# Substitutions in a nanobody against a DUF3168 protein

The binder, a nanobody, covers several strands and neighbouring loops of a bacterial DUF3168 domain-containing protein, a surface mixing aromatic, aliphatic and polar side chains. All structures and outcomes here are predicted, and none is measured.

Target: MIGKVIYGRLSAEPTVIAIVGQKIYPDLTPQDVQYPFCVYTIVNSLPVDYKDGQSNLEEVQFQIDCYTQNYDTTQELANNIRNSLDRFVGSVNGVEVQTIKYMSSDSQVYNPTLNVYWMSIDFMARMKR

Starting binder: QVQLQESGGGLVMTGGSLRLSCAVSGRTYRIANIAWFRQAPGKEREFVSGMIWNIGSSYSADSVKDRFTISRDKTKNTVYLQMNSLKPEDTAVYYCAANGRSLYIDLVDENDYDYWGQGTQVTVSS

Backbone model:
Amino acid sequence: MIGKVIYGRLSAEPTVIAIVGQKIYPDLTPQDVQYPFCVYTIVNSLPVDYKDGQSNLEEVQFQIDCYTQNYDTTQELANNIRNSLDRFVGSVNGVEVQTIKYMSSDSQVYNPTLNVYWMSIDFMARMKR
Amino acid sequence: QVQLQESGGGLVMTGGSLRLSCAVSGRTYRIANIAWFRQAPGKEREFVSGMIWNIGSSYSADSVKDRFTISRDKTKNTVYLQMNSLKPEDTAVYYCAANGRSLYIDLVDENDYDYWGQGTQVTVSS
């Protein structure tokens, strides 16, 4: 469910698609995908229950990984993803989002053997089912 | 914390095949690279084949690249090393290793790996 929100927001964001186009993938990339691209992963999903009643809310932890072959491009992509998702409230592809919060980013990593820069961004979403 | 457990080693004849498995547990979403290393008696440990865990981009040492294939199944949290056309020179203890750091990480540099399995023996006889 949150995947529809992640893809819908990022694929409609001009600053993101200018870098990766439509290369925004859940969990795994297709074979032979060329940089740059993004991968998003759902880390945890828990229902939210209140003492004063039931809710249809869920808290979802997810991670977005940016892979490019340039340090500045990776940083720019990560910042653009953060700006697109942080504090978002609304409905995307039929999914109601109460909020998305930026949680943290890891320092950018360089893999010299594969010549790729990687940055990981963590979010928490609260959403209705 | 990441834990690694190798299996699949054993004795095989020259020209034969083995598939090694590495079961990965713990905080697997934090893994950057996962790789196979090997150490023959009296020699230094060397890189065999490795990959970026999340996306599957891989690299194999020149000595094995046409015979060994690394793969993964993220739903089972398992990495495989398919070893074909085995030679006596491939005799070694094979180690699965992973790193989860957000620092500069070289796929082939063993010093960049924080988590190691106990190893599995592969012996190739004539």

Numbering is sequential along each chain, with no antibody scheme. Each mutant is made from the running best and compared with it.

## Serine 102 to glutamate

Binder Ser102, in CDR3, grazes target Gln108 and Val109. Does glutamate lower predicted binding?

Result: Yes, it falls, and no reliable pose emerges. The larger, charged side chain may fit poorly here.

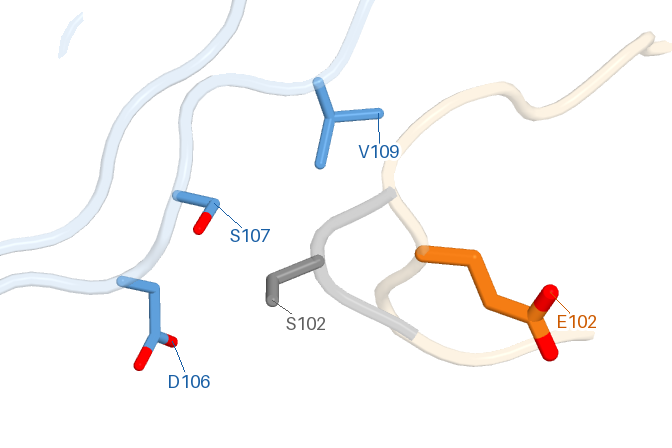
Serine 102 to glutamate (old side chain gray, new orange) near target Asp106, Ser107 and Val109 (blue). The close-ups each come from a single predicted structure, whose polar contacts are dashed; the text counts only contacts that most of the models share.

## Serine 102 to threonine

Threonine adds a methyl group to the same lightly touching serine. Is this mutant a stronger predicted binder?

Result: No, weaker, and its placement is uncertain. Both replacements are larger than serine, which suggests limited room.

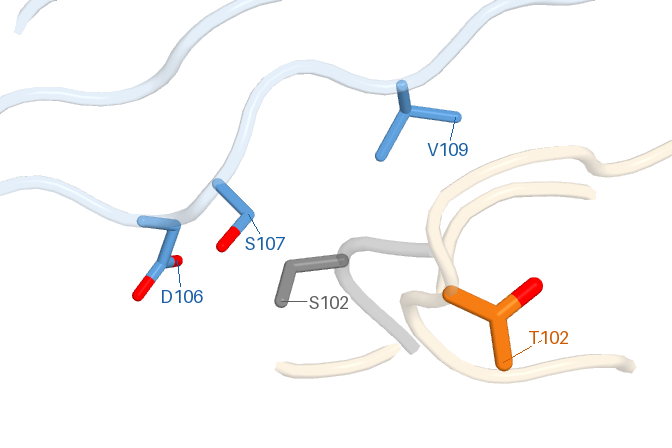
Serine 102 to threonine near target Asp106, Ser107 and Val109.

## Asparagine 33 to valine, isoleucine 105 to alanine, valine 108 to asparagine

Binder Asn33, in CDR1, brushes target Asn111. In CDR3, Ile105 packs against target Val109 and shares a backbone hydrogen bond with Tyr110, while Val108 rests on target Thr113. Are these substitutions worthwhile?

Result: Probably not; binding is predicted to fall. Without a dependable pose, contacts cannot show why.

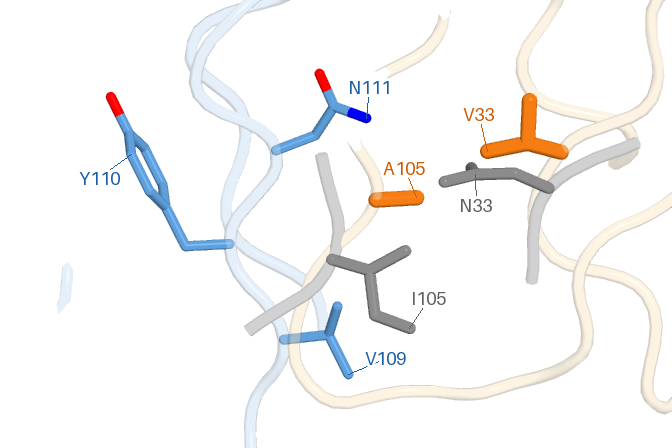
Isoleucine 105 to alanine and asparagine 33 to valine near target Val109, Tyr110 and Asn111.

## Isoleucine 105 to alanine

Here only binder Ile105, which lies against target Val109, is shortened. Does predicted binding go down?

Result: No, it rises, giving a new running best. The Val109 packing goes, but the backbone bond to Tyr110 stays. Binder Asn33 gains a hydrogen bond to target Asn111, and binder Tyr29's backbone gains one to target Gln63. Less bulk may let the binder settle closer. The previous loss thus probably involves the other substitutions.

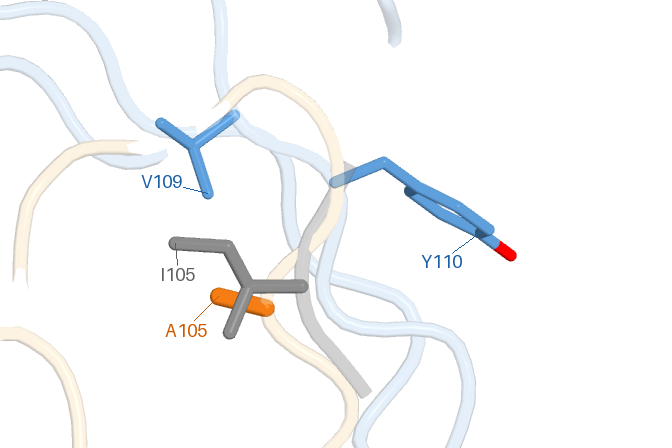
Isoleucine 105 to alanine beside target Val109 and Tyr110.

## Asparagine 54 to tryptophan, leucine 103 to asparagine, alanine 105 to isoleucine

Binder Asn54, in CDR2, hydrogen-bonds to target Tyr67 and, backbone to backbone, to Thr29. Binder Leu103 and Ala105 pair with target Tyr110's backbone. Is this mutant predicted to bind more strongly?

Result: No, far more weakly, with no trustworthy pose. Restoring isoleucine undoes a gain, and tryptophan may crowd the site, but their effects cannot be separated.

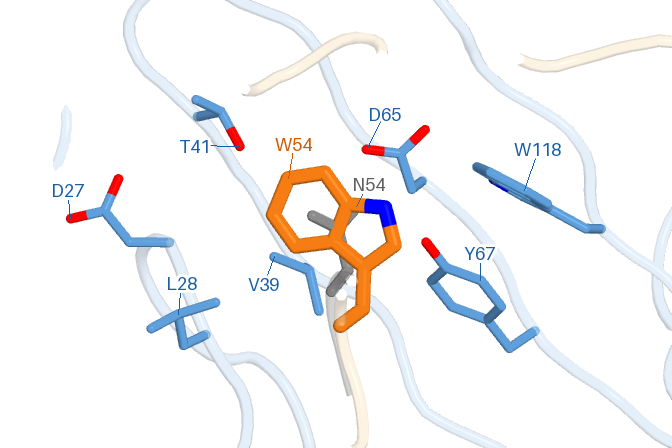
Asparagine 54 to tryptophan near target Val39, Asp65, Tyr67 and Trp118.

## Tyrosine 104 to valine

Binder Tyr104, in CDR3, lies against target Tyr110 and Pro112. Is valine worth trying?

Result: Probably, yes. A gain is predicted, and this becomes the running best. Valine keeps only the Pro112 contact, and binder Arg101 loses a hydrogen bond to target Gln63. The contacts leave the gain unexplained.

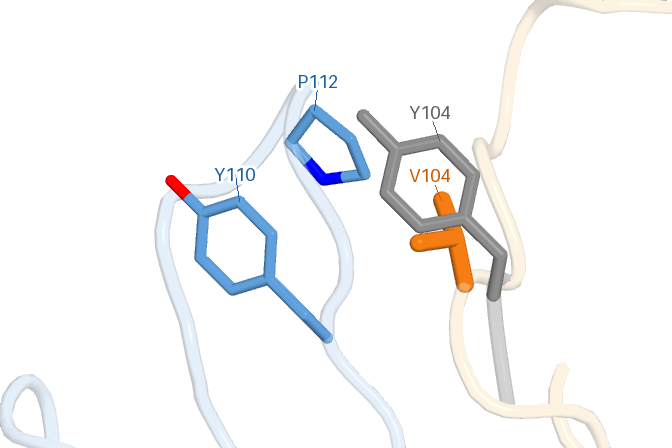
Tyrosine 104 to valine beside target Tyr110 and Pro112.

## Isoleucine 55 to leucine

Binder Ile55, in CDR2, packs against target Thr29, Tyr35, Phe37 and Tyr67, and its backbone bonds to Thr29. Does leucine reduce predicted binding?

Result: Yes, it drops. Leucine keeps the aromatic contacts but loses Thr29, and binder Lys74 loses its bond to target Asp27's backbone. With size unchanged, isoleucine's branching probably matters.

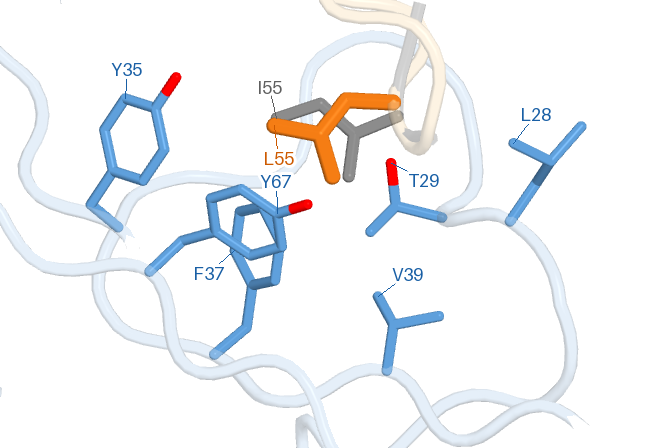
Isoleucine 55 to leucine among target Thr29, Tyr35, Phe37 and Tyr67.

## Asparagine 54 to tyrosine

Binder Asn54 hydrogen-bonds to target Tyr67. Does tyrosine make a stronger predicted binder?

Result: No, a weaker one. It bonds to target Gln63 instead, and its rigid ring may sit awkwardly here.

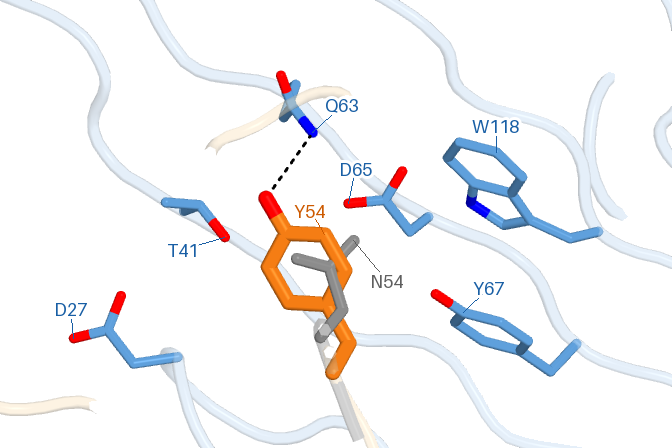
Asparagine 54 to tyrosine near target Gln63, Asp65 and Tyr67.

## Asparagine 54 to glycine, alanine 105 to isoleucine, aspartate 106 to asparagine

Binder Asn54 bonds to target Tyr67, and Ala105 to target Tyr110's backbone. Binder Asp106 touches target Pro112 and hydrogen-bonds to Thr113. Is this combination worthwhile?

Result: Probably not; predicted binding falls sharply and the pose is unresolved. Isoleucine 105 again accompanies a large loss, though any of these substitutions could contribute.

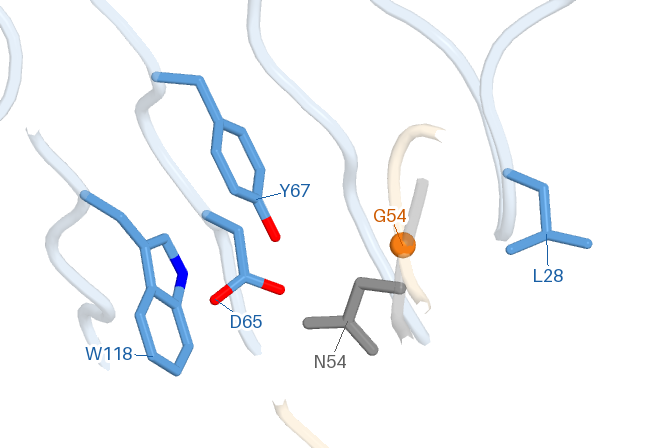
Asparagine 54 to glycine near target Asp65, Tyr67 and Trp118.

## Leucine 103 to histidine

Binder Leu103 holds target Tyr110 backbone to backbone. Does histidine lower predicted binding?

Result: No, it stays about level, and the running best stands. The backbone bond persists, and binder Arg101 regains target Gln63. The main chain seems to do the work here.

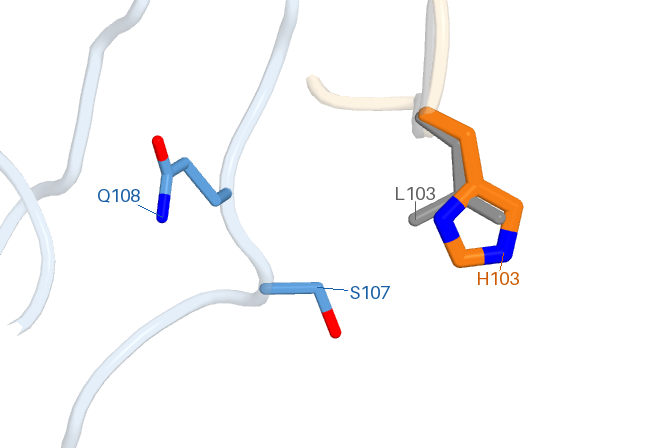
Leucine 103 to histidine near target Ser107 and Gln108.

## Asparagine 54 to lysine, serine 57 to histidine, leucine 103 to glycine

Binder Asn54 bonds to target Tyr67, and Leu103 to target Tyr110's backbone. Binder Ser57, in CDR2, skims target Tyr35 and Leu114. Is this mutant a stronger predicted binder?

Result: Yes, stronger, and it becomes the running best. Lys54 forms a salt bridge with target Asp65 and a hydrogen bond to Gln63. His57 bonds to target Thr29 and the Pro30 backbone, and packs against Gln31 and Phe37. Gly103 keeps the backbone pairing.

Elsewhere, binder Ser58's backbone gains a bond to target Gln31 and binder Lys74 a salt bridge to target Asp27, while binder Tyr29 leaves target Val43. No single substitution can take the credit.

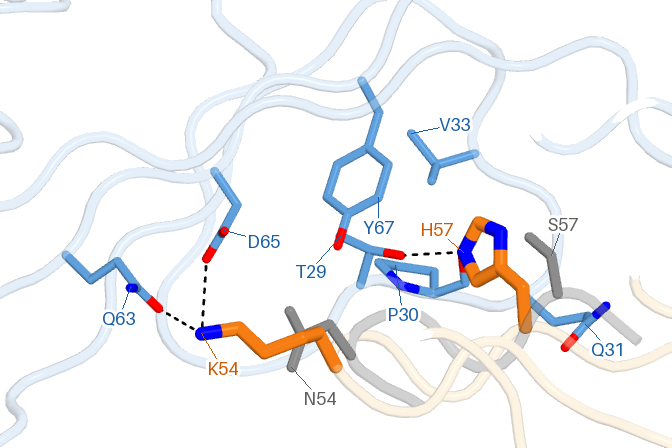
Asparagine 54 to lysine and serine 57 to histidine near target Thr29, Gln31, Gln63 and Asp65.

## Histidine 57 to glutamine

Binder His57 contacts the target loop from Thr29 to Gln31, plus Phe37. Is glutamine worth trying?

Result: Probably not; weaker binding is expected. Glutamine keeps the hydrogen bonds and adds one to target Tyr35, but loses the packing. The new Ser58 and Lys74 interactions also vanish. The flat ring may support this arrangement better.

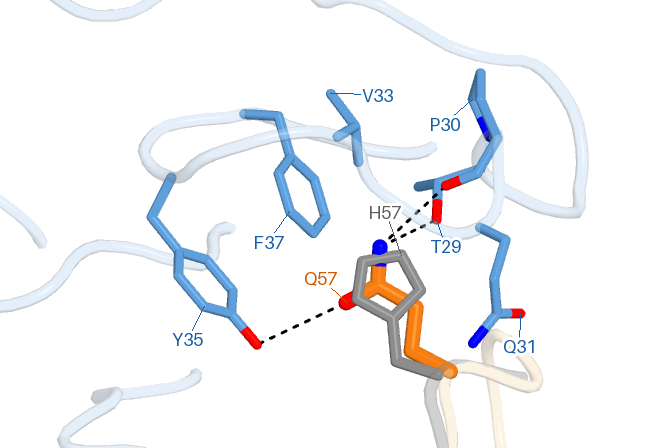
Histidine 57 to glutamine near target Thr29, Pro30, Tyr35 and Phe37.

## Lysine 54 to glycine

Binder Lys54 reaches target Gln63 and Asp65. Does glycine lower predicted binding?

Result: Yes, it declines. Glycine merely grazes target Asp27 and Tyr67, suggesting that lysine's reach and charge contribute.

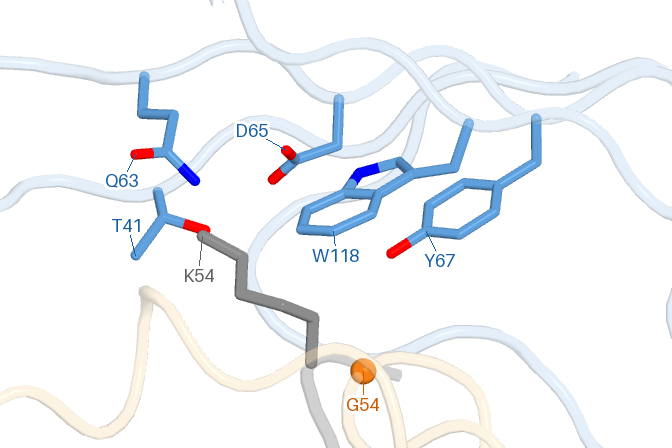
Lysine 54 to glycine near target Gln63, Asp65 and Tyr67.

## Tyrosine 59 to threonine

Binder Tyr59, in CDR2, rests on target Leu114. Is the threonine mutant predicted to bind more strongly?

Result: No, more weakly. Threonine only brushes target Thr113. Binder His57 gains contact with target Tyr35, but binder Arg101 loses its bond to target Ser120. Threonine is probably too short to cover Leu114.

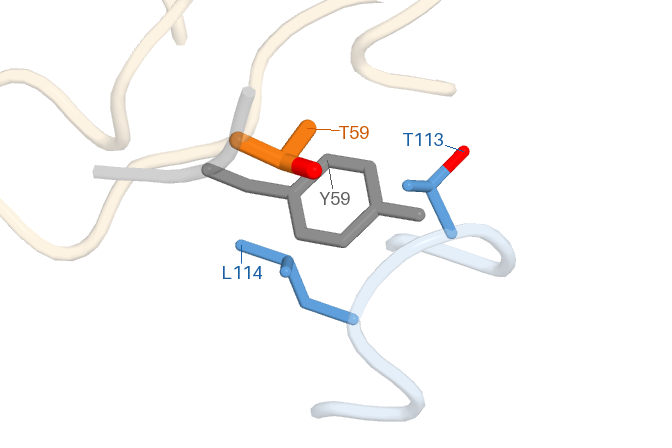
Tyrosine 59 to threonine beside target Thr113 and Leu114.

## Isoleucine 52 to proline

Binder Ile52, in CDR2, packs against target Tyr67 and Leu114. Is proline worth trying?

Result: Probably, yes. A large gain is predicted, making this the running best. Proline keeps only Leu114. Binder Lys54 gains a backbone bond to target Thr29 and packing against Val39, and binder Ile55 gains contact with target Tyr35. Binder His57 loses its hold on target Thr29, Pro30 and Gln31. Proline restricts the backbone and may favor a better-fitting loop shape.

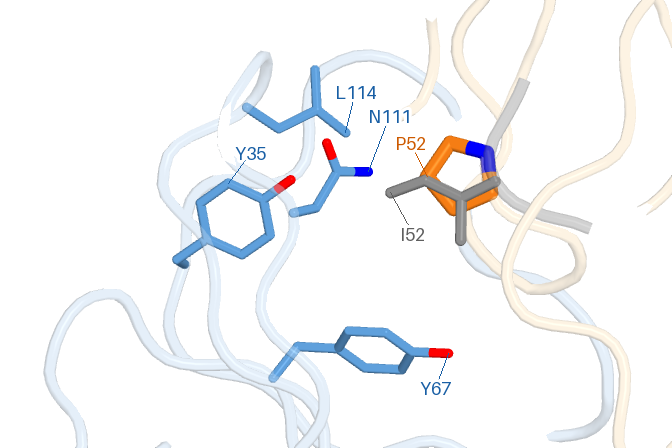
Isoleucine 52 to proline near target Tyr35, Tyr67 and Leu114.

## The final design

The overall best carries Pro52, Lys54, His57, Gly103, Val104 and Ala105. It is predicted to bind far better than the start, with a confidently modelled interface.

Final binder: QVQLQESGGGLVMTGGSLRLSCAVSGRTYRIANIAWFRQAPGKEREFVSGMPWKIGHSYSADSVKDRFTISRDKTKNTVYLQMNSLKPEDTAVYYCAANGRSGVADLVDENDYDYWGQGTQVTVSS

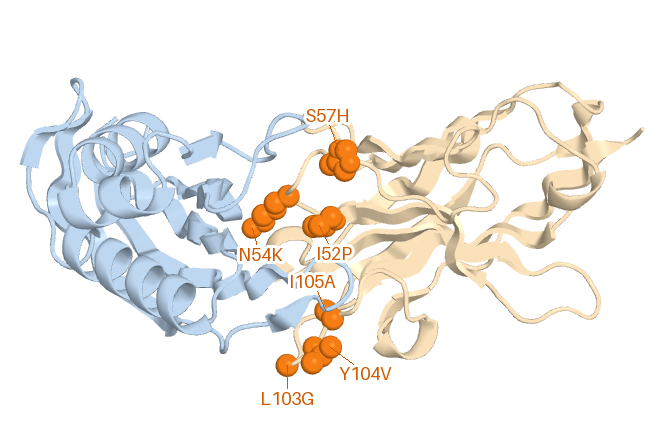
The final complex, with the target pale blue, the binder pale orange and changed side chains as orange spheres.

## What this target wants

In CDR2, the predictions favor proline at 52, a long, positive side chain at 54 facing target Asp65, isoleucine at 55 against the target's aromatic patch, and tyrosine at 59 over target Leu114. Histidine is preferred to glutamine at 57, though that comparison precedes the proline.

In CDR3, they favor compact residues at 104 and 105, with the backbones of 103 and 105 bonded to target Tyr110. Binder Asp106, Leu107 and Val108 cover target Pro112 and Thr113. Binder Arg30 and Arg101 pair with target Asp106, though neither arginine is varied.

The predictions disfavor enlarging binder Ser102, restoring isoleucine at 105, placing aromatics or glycine at 54, changing the branching at 55 and shortening Tyr59.